An aspartate flanked by an arginine and a hydrophobic stretch of helix is the most distinctive residue of this site on the target, a HIT domain-containing protein from Actinomycetes. The binder is an antibody Fv, numbered sequentially along each chain. Nothing here is measured: structures and binding effects alike are computed predictions.

Target sequence: MHAADAESMTTSALRFCPFCPAAPGGDPSEVDPADIVRRWASATAFYPRRRIIPGHVIVAPHAHVESGHRDPVVTGYAAACAAELADQLGYRQYNLIQSSGPCATQTVPHLHWHLVPRSPGDGLSLPWTPSQQRERAEAAA

Starting Fv: VH: QVQLVQSGAEVKKPGASVKVSCKAFGYTFLDYYIHWVRQAPGQGLEWVGWIFPVIGKTNYAQKFQGRVTMTRDTSISTAYMELSRLRSDDTAVYYCARAESLKRPLDIWGQGTMVTVSS VL: DIQMTQSPSSVSASVGDRVTIACRASESIDSDLNWYQQRPGKAPQLLIYAADTLESGVPSRFSGSGSGTDFTLTINSLQPEDFATYYCQQSDSSRRTFGGGTKLEIK

Structure prediction before any mutation:
């Protein structure tokens, strides 16, 4: 989960879900129509306000489900949509990431998949990249 | 107005099949699970199963596995439950109801369909 | 499947009384417990979900509590329209189960 998603919430919307407007009939002031990449019957893909790299897309189901374990059926549907979108956009190297809970850095409590295209030298770290492994080994010493 | 409207009462003989319909109004049919729940006369509520209309995935109570089939027609926002090899203890009111997600409550119920199985 | 045991099976009470109905799950269902009210001849209606959250339009005299395996529905200041049967339902499993019901009779 990227911190920019949490920063995009308005103070007047403390009890509103920033991703529910992506569903059909949602409030366009909360999800910019120009950022919609694709709609499926029960999911919508859109560019986040603060992309971690060019081509970073969020795929969110229309149903308001907090985290994937709460509804594995909806989770799987949205993941299939994300994989289909990757094929459509020509993404052949990518990460598909879902974060659940604050320890995993989830800040929007509406299930979503990050589709993150990857390329050589893009600078994005994962828990197993060599630089992250070195940092953990040094902290443990 | 959000509602679920079910087909009319049915009288069947043992060994026959019955198919009950449940038409959705006032909401996006594909986004919600449709559950089926039955109630024999004077008895409690018994969960039969659910369907998720956008992909047609189903899950049935073990008791009904092999005898129940849940389907939908997305073009008319209608769910169906078919129960085969009927016997007298299948006599019940059959309700459909919706849920926003797998663990969410049954927030809107149909009016019920009486199915009577008698020889 | 998760077994739901509801007690009592029936209760008689006077208008104005406080009534408590219990529901116990055979294994932990976290807070994924719903309560429904069914008046005679009518479809059930959602009353409480997530153990303690009132559905919109439900009078504040209804309340729910519990988590894990033990849950209660409480009706404060019983009214004549509360004559009905009450069912708990677990929604933690993809295969839902109902309690056996509690018939509330108004004296």
């Amino acid at each position: 989960m990227h911190a920019a998603d949490a920063e995009s919430m308005t103070t007047s919307a403390l009890r509103f879900c920033p991703f529910c407007p992506a569903a059909p009939g949602g409030d366009p002031s909360e999800v910019d129509p120009a950022d919609i990449v694709r709609r499926w019957a029960s999911a919508t893909a859109f560019y986040p306000r603060r992309r971690i790299i060019p081509g970073h897309v969020i795929v969110a189901p229309h149903a308001h489900v907090e985290s994937g374990h709460r509804d594995p059926v909806v989770t799987g549907y949205a993941a299939a949509c994300a994989a289909e979108l990757a094929d459509q956009l020509g993404y052949r190297q990518y990460n598909l990431i879902q974060s659940s809970g604050p320890c995993a850095t989830q800040t929007v409590p509406h299930l979503h998949w990050h589709l993150v295209p990857r390329s050589p030298g893009d600078g994005l770290s994962l828990p197993w990249t060599p630089s992250q492994q070195r940092e953990r080994a040094e902290a443990a010493a | 107005q959000v509602q679920l409207v079910q087909s009319g009462a049915e009288v069947k003989k043992p060994g026959a099949s019955v198919k009950v319909s449940c038409k959705a109004f006032g909401y996006t049919f594909l986004d919600y699970y449709i559950h089926w729940v039955r109630q024999a006369p004077g008895q409690g509520l018994e969960w039969v199963g659910w369907i998720f209309p956008v992909i047609g995935k189903t899950n049935y109570a073990q008791k009904f596995q092999g005898r129940v089939t849940m389907t939908r027609d997305t073009s008319i926002s209608t769910a169906y439950m078919e129960l085969s090899r009927l016997r007298s203890d299948d006599t019940a009111v059959y309700y459909c109801a919706r849920a926003e997600s797998l663990k969410r409550p049954l927030d809107i119920w149909g009016q019920g369909t009486m199915v009577t199985v008698s020889s | 499947d998760i077994q739901m045991t509801q007690s009592p099976s029936s209760v008689s009470a006077s208008v104005g009384d406080r009534v408590t109905i219990a529901c116990r799950a055979s294994e932990s269902i976290d807070s994924d417990l719903n309560w429904y009210q069914q008046r005679p001849g009518k479809a059930p209606q959602l009353l409480i979900y997530a153990a303690d959250t009132l559905e919109s339009g439900v009078p504040s005299r209804f309340s729910g509590s519990g988590s894990g395996t033990d849950f209660t529905l409480t009706i404060n200041s019983l009214q004549p329209e509360d004559f009905a049967t009450y069912y708990c339902q677990q929604s933690d499993s993809s295969r839902r189960t109902f309690g056996g019901g509690t018939k509330l009779e108004i004296k």

That aspartate, target Asp71, starts out hydrogen bonded to heavy-chain Tyr33 and the backbone of heavy-chain Leu102. Target Arg70 forms a salt bridge with light-chain Asp32, while CDR-H2 covers target Val73, Val74 and Tyr77. Each mutant is made from, and compared with, the best design so far, which I call the baseline.

Changing heavy-chain Phe52 to His and Leu102 to Ile produces far weaker predicted binding. In the baseline, Phe52 in CDR-H2 lies against target Val73 and Val74, and Leu102 in CDR-H3 rests on target Asp71. The mutant cannot be placed reliably, so its contacts are unknown. A polar imidazole may suit the valines poorly, or beta branching may disturb the backbone bond to Asp71.

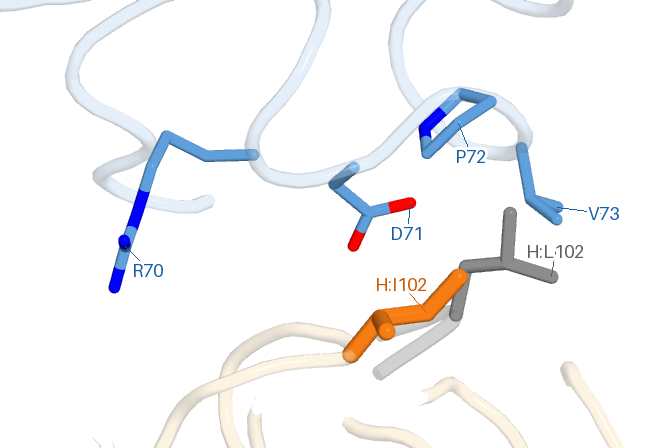
Heavy-chain Leu102 to Ile beside target Arg70, Asp71, Pro72 and Val73, with the old side chain gray, the new one orange and target residues blue. Only one of the repeated predictions is pictured each time, with dashes for its possible hydrogen bonds; a bond that most other predictions lack is treated as absent in the text.

Relative to the baseline, heavy-chain Leu30 to Ala with Phe52 to Tyr is predicted to bind better. Ala30 in CDR-H1 gives up leucine's contact with target Ala41 but keeps the backbone hydrogen bond to target Ser42. Tyr52 covers the same valines as phenylalanine, preserving an aromatic face while adding a polar tip. The pose also shifts, and neither replacement can take the credit alone. Both carry forward.

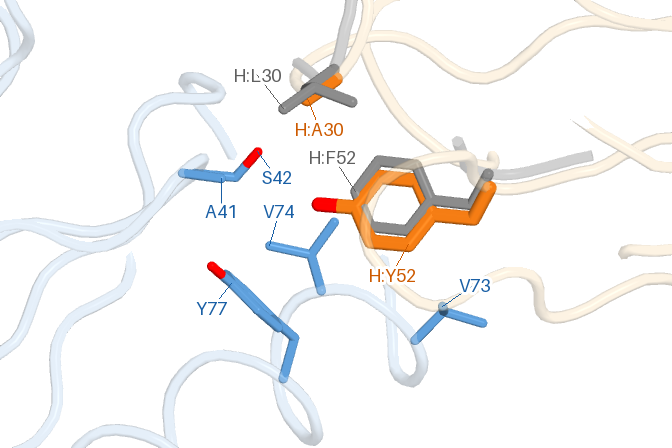
Heavy-chain Phe52 to Tyr and Leu30 to Ala, with target Ala41, Ser42, Val73, Val74 and Tyr77.

Heavy-chain Val54 to Tyr with light-chain Asp32 to Trp gives a large loss in predicted affinity. Val54 in CDR-H2 fits against target Ser42 and Tyr77, and Asp32 in CDR-L1 pairs with target Arg70. No dependable pose emerges. Tyrosine may be too large for the valine's space, and tryptophan cannot supply the charge for a salt bridge.

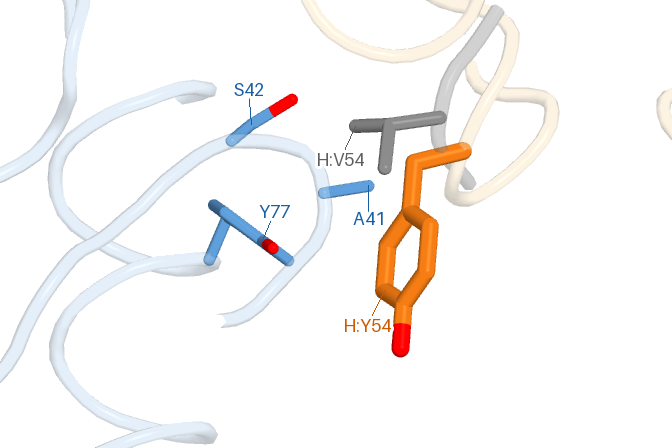
Heavy-chain Val54 to Tyr beside target Ala41, Ser42 and Tyr77.

For heavy-chain Tyr52 to Phe with Val54 to Tyr, we'd expect binding far weaker than the baseline's. Both positions normally touch the target helix, and the mutant's placement is uncertain. Since the starting design accommodates Phe52, and light-chain Asp32 is untouched this time, the bulky ring at 54 is the likelier problem.

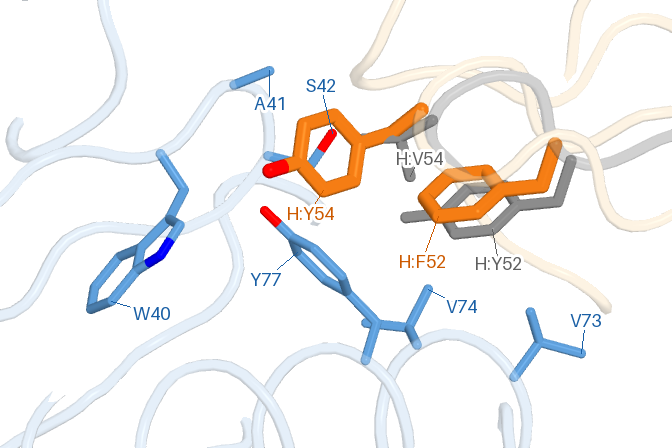
Heavy-chain Val54 to Tyr and Tyr52 to Phe, with target Ala41, Ser42, Val73, Val74 and Tyr77.

Heavy-chain Pro53 to Val with Glu100 to Asn leaves the Fv a stronger predicted binder. Position 53 in CDR-H2 has no persistent target contact before or after. In CDR-H3, Glu100 hydrogen bonds to the backbone of target His64, whereas Asn100 only grazes Ala63 and His64. The bond from heavy-chain Ala30 to target Ser42 disappears too. These contacts don't explain the gain, though altered loop conformations might. Both replacements join the baseline.

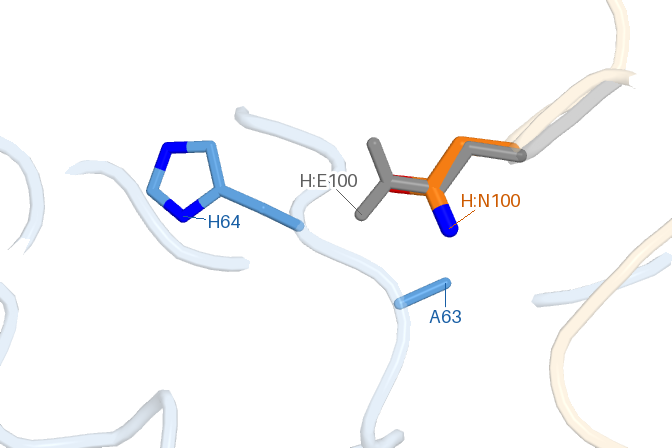
Heavy-chain Glu100 to Asn beside target Ala63 and His64.

What heavy-chain Asn100 to Arg and Leu102 to Phe produce is much weaker modelled binding. Arg100 bonds to the backbone of target His62 and leans on Ala63. Phe102 keeps the interactions with target Asp71 and spreads onto Pro72 and Val73, and heavy-chain Ala30 regains its bond to target Ser42. The added contacts don't account for a loss, but the pose shifts, so the larger side chains may force a poorer overall fit.

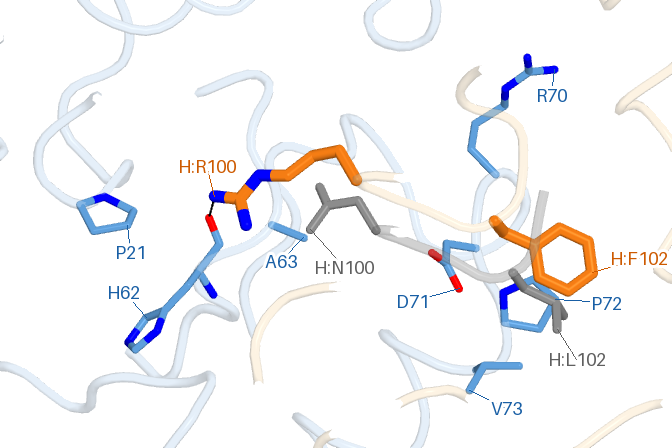
Heavy-chain Leu102 to Phe and Asn100 to Arg, with target His62, Ala63, Asp71, Pro72 and Val73.

Compared with the baseline, heavy-chain Tyr52 to Phe with Asn100 to Glu is expected to bind worse. In this baseline Tyr52 reaches target Tyr77 as well as the valines, while Phe52 touches only the valines. Glu100 recovers its bond to the target His64 backbone, and heavy-chain Ala30 its bond to target Ser42. The lost aromatic contact is a plausible cause, although this pairing doesn't isolate it.

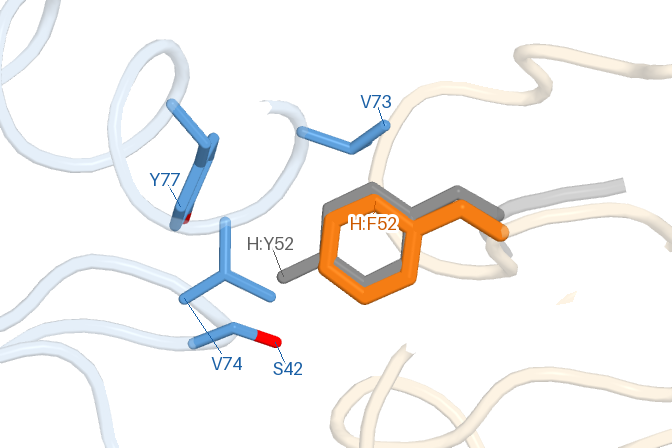
Heavy-chain Tyr52 to Phe beside target Ser42, Val73, Val74 and Tyr77.

Heavy-chain Asn100 to Glu with light-chain Asp30 to Glu comes out about level in predicted affinity. Glu100 touches target Ala63 and bonds to the His64 backbone, and the bond from heavy-chain Ala30 to target Ser42 returns. In CDR-L1, the longer Glu30 forms a salt bridge with target Arg70, where aspartate has no lasting contact. Perhaps the cost of stripping water from these charges cancels the benefit. The baseline stays.

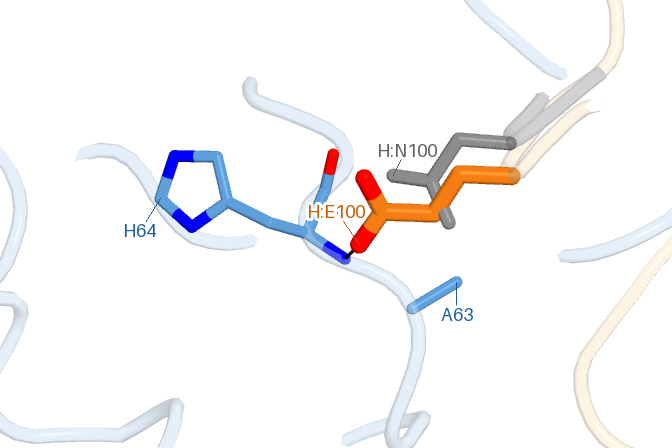
Heavy-chain Asn100 to Glu beside target Ala63 and His64.

With heavy-chain Val54 to His and Lys103 to His, we'd expect much weaker binding than the baseline's. Lys103 in CDR-H3 lies against target Arg70 despite their like charges, so histidine could ease some repulsion. However, position 54 again receives a ring where valine nestles against target Ala41, Ser42 and Tyr77. Without a trustworthy pose, crowding there remains an inference.

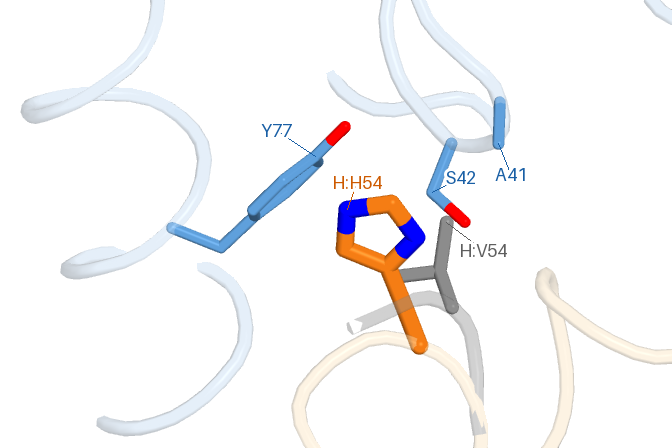
Heavy-chain Val54 to His beside target Ala41, Ser42 and Tyr77.

Light-chain Tyr49 to Gln with Ser94 to Glu makes the Fv a stronger binder in the prediction. Position 49 is in the framework and 94 is in CDR-L3, and neither touches the target consistently before or after. The contacts offer no explanation, though an indirect effect on loop support or electrostatics is possible. Both replacements are kept.

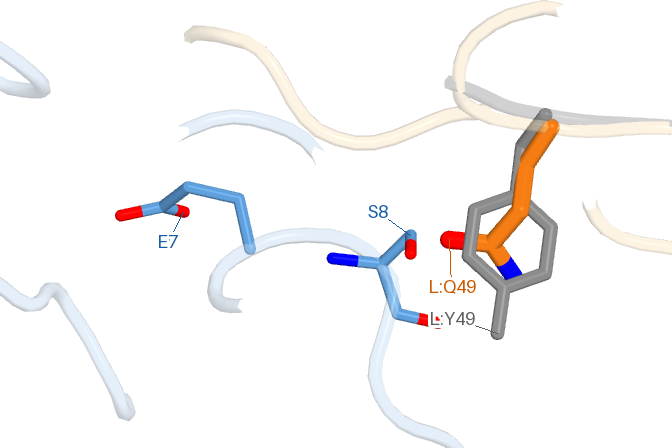
Light-chain Tyr49 to Gln near target Glu7 and Ser8, with the old binder laid onto the new pose.

Changing heavy-chain Asp31 to Ser and Val54 to Trp produces far weaker computed binding. Asp31 in CDR-H1 hydrogen bonds to target Ser42 and His62, which a short, neutral serine may be unable to bridge. Tryptophan puts a still larger ring at the position facing target Ala41, Ser42 and Tyr77. The mutant has no convincing placement, and either replacement could be responsible.

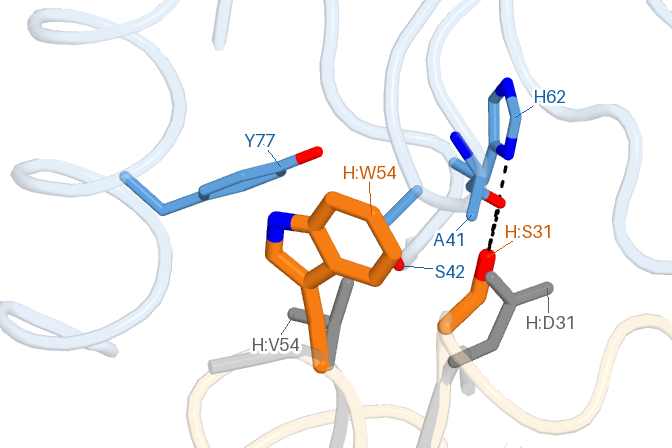
Heavy-chain Val54 to Trp and Asp31 to Ser, with target Ala41, Ser42, His62 and Tyr77.

Relative to the baseline, heavy-chain Leu102 to Pro with light-chain Asp32 to Asn is predicted to bind far worse. Proline restricts the backbone and lacks an amide hydrogen, which could break the backbone bond to target Asp71. Asparagine keeps aspartate's size but loses the charge that pairs with target Arg70. The new complex is too uncertain to confirm either effect.

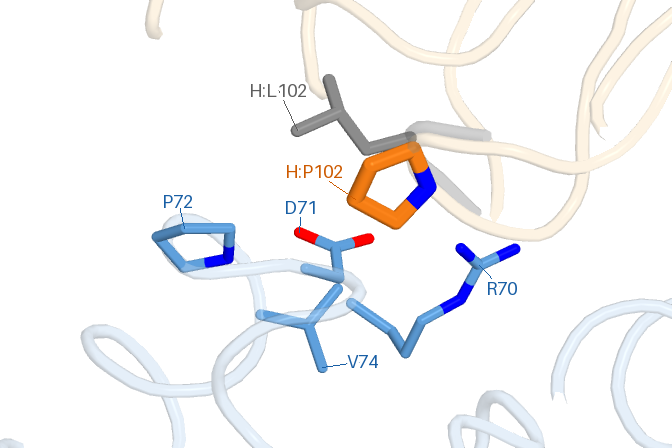
Heavy-chain Leu102 to Pro near target Arg70, Asp71, Pro72 and Val74, with the mutant laid onto the earlier design's pose.

Heavy-chain Tyr33 to Val with Ser101 to Glu brings a steep drop in predicted affinity. Tyr33 in CDR-H1 bonds to target Asp71 and lays its ring against Asp71 and Val73, a double role valine cannot fill. Ser101 in CDR-H3 just brushes target Val65 and Asp71, so glutamate there could set one acid against another. Both ideas rest on the old contacts, because no reliable new pose is found.

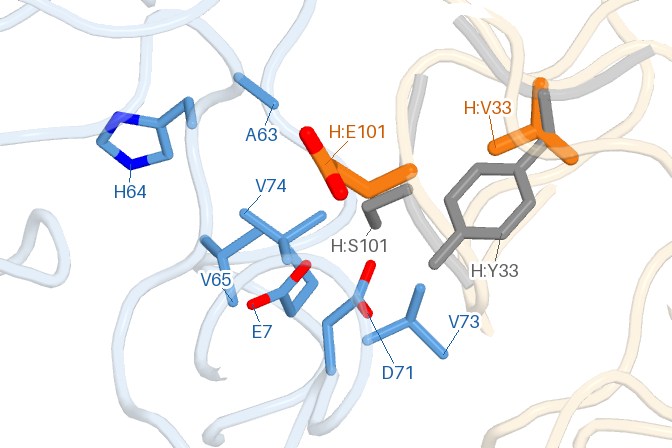
Heavy-chain Ser101 to Glu and Tyr33 to Val near target Val65, Asp71 and Val73, with the mutant laid onto the earlier design's pose.

For heavy-chain Arg104 to Gly with light-chain Ala50 to Ser, we'd expect binding weaker than the baseline's. Arg104 in CDR-H3 hydrogen bonds to the backbone of target His64, and glycine loses that link while possibly loosening the loop. Position 50 in CDR-L2 makes no sustained contact either way. The pose shifts and heavy-chain Leu102 picks up target Val73, apparently too little to compensate.

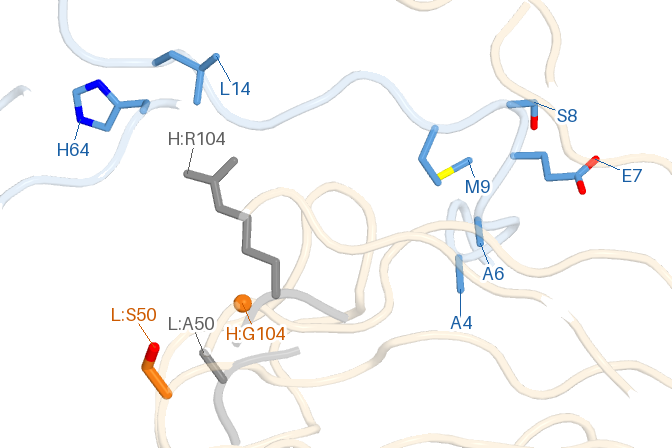
Heavy-chain Arg104 to Gly and light-chain Ala50 to Ser, with target Glu7, Ser8, Leu14 and His64.

Heavy-chain Tyr52 to Phe with Asn100 to Glu, now on the baseline with the altered light chain, leaves a weaker predicted binder. As before, position 52 loses target Tyr77, while Glu100 and heavy-chain Ala30 regain their bonds to target His64 and Ser42. The preference for the Tyr52 and Asn100 pair thus holds in both backgrounds.

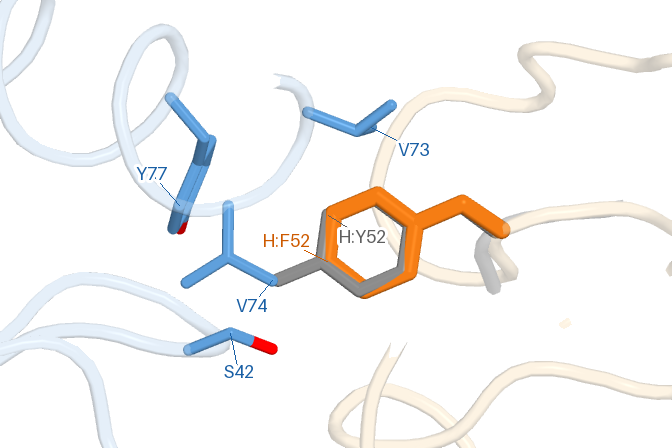
Heavy-chain Tyr52 to Phe, with target Ser42, Val73, Val74 and Tyr77.

Heavy-chain Leu102 to Trp with light-chain Asp32 to Gln produces weaker modelled binding. Trp102 retains the interactions with target Asp71 and extends over Pro72 and Val73. Gln32 only skims target Arg70, with the salt bridge gone. The extra surface may fail to repay the lost charge pair, or the large ring may itself be unfavorable.

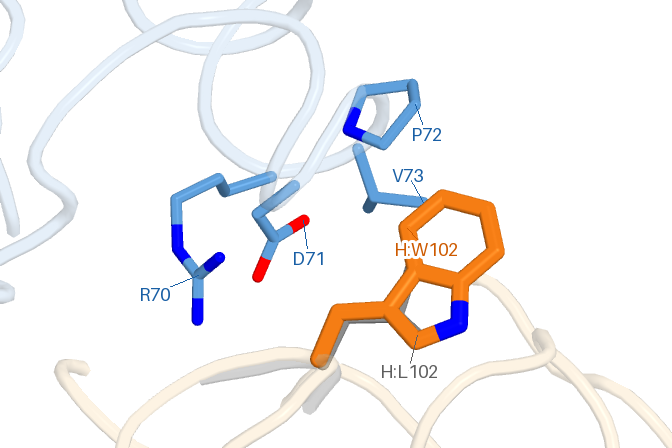
Heavy-chain Leu102 to Trp beside target Arg70, Asp71, Pro72 and Val73.

The best design overall carries heavy-chain Leu30 to Ala, Phe52 to Tyr, Pro53 to Val and Glu100 to Asn, plus light-chain Tyr49 to Gln and Ser94 to Glu. It is predicted to bind far better than the start, with a confidently modelled interface.

Final Fv: VH: QVQLVQSGAEVKKPGASVKVSCKAFGYTFADYYIHWVRQAPGQGLEWVGWIYVVIGKTNYAQKFQGRVTMTRDTSISTAYMELSRLRSDDTAVYYCARANSLKRPLDIWGQGTMVTVSS VL: DIQMTQSPSSVSASVGDRVTIACRASESIDSDLNWYQQRPGKAPQLLIQAADTLESGVPSRFSGSGSGTDFTLTINSLQPEDFATYYCQQSDSERRTFGGGTKLEIK

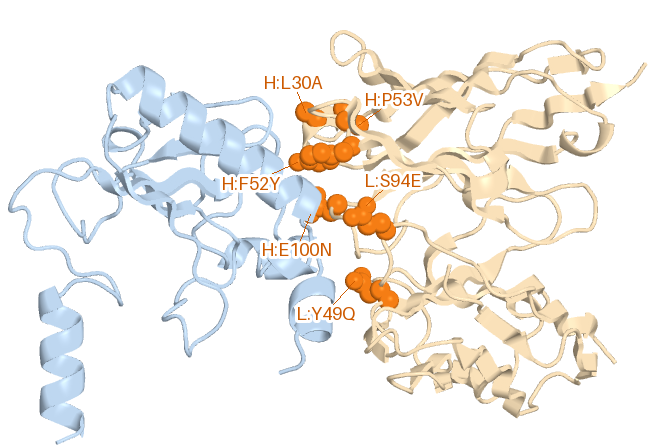
The whole final complex, with the target pale blue, the binder pale orange and side chains that differ from the start as orange spheres.

The predictions favor a binder that meets target Asp71 with heavy-chain Tyr33 and the backbone of heavy-chain Leu102, and target Arg70 with an acid at light-chain 32. Target Val73, Val74 and Tyr77 call for aromatic and aliphatic cover, supplied mainly by heavy-chain Trp50, Tyr52, Ile55 and a compact Val54. Hydrogen bonds complete the interface, from heavy-chain Asp31 to target Ser42 and His62, and from heavy-chain Thr28 and Arg104 to the backbones of target Gly25 and His64.

They disfavor rings at heavy-chain 54, a neutral residue at light-chain 32, and Ile, Pro, Phe or Trp at heavy-chain 102, as well as giving up the hydrogen-bonding side chains at heavy-chain 31, 33 and 104. Each of those replacements comes paired with another, so the recurring patterns are the firmest guide. On this target, the predictions favor preserving that close fit over adding contacts with larger side chains.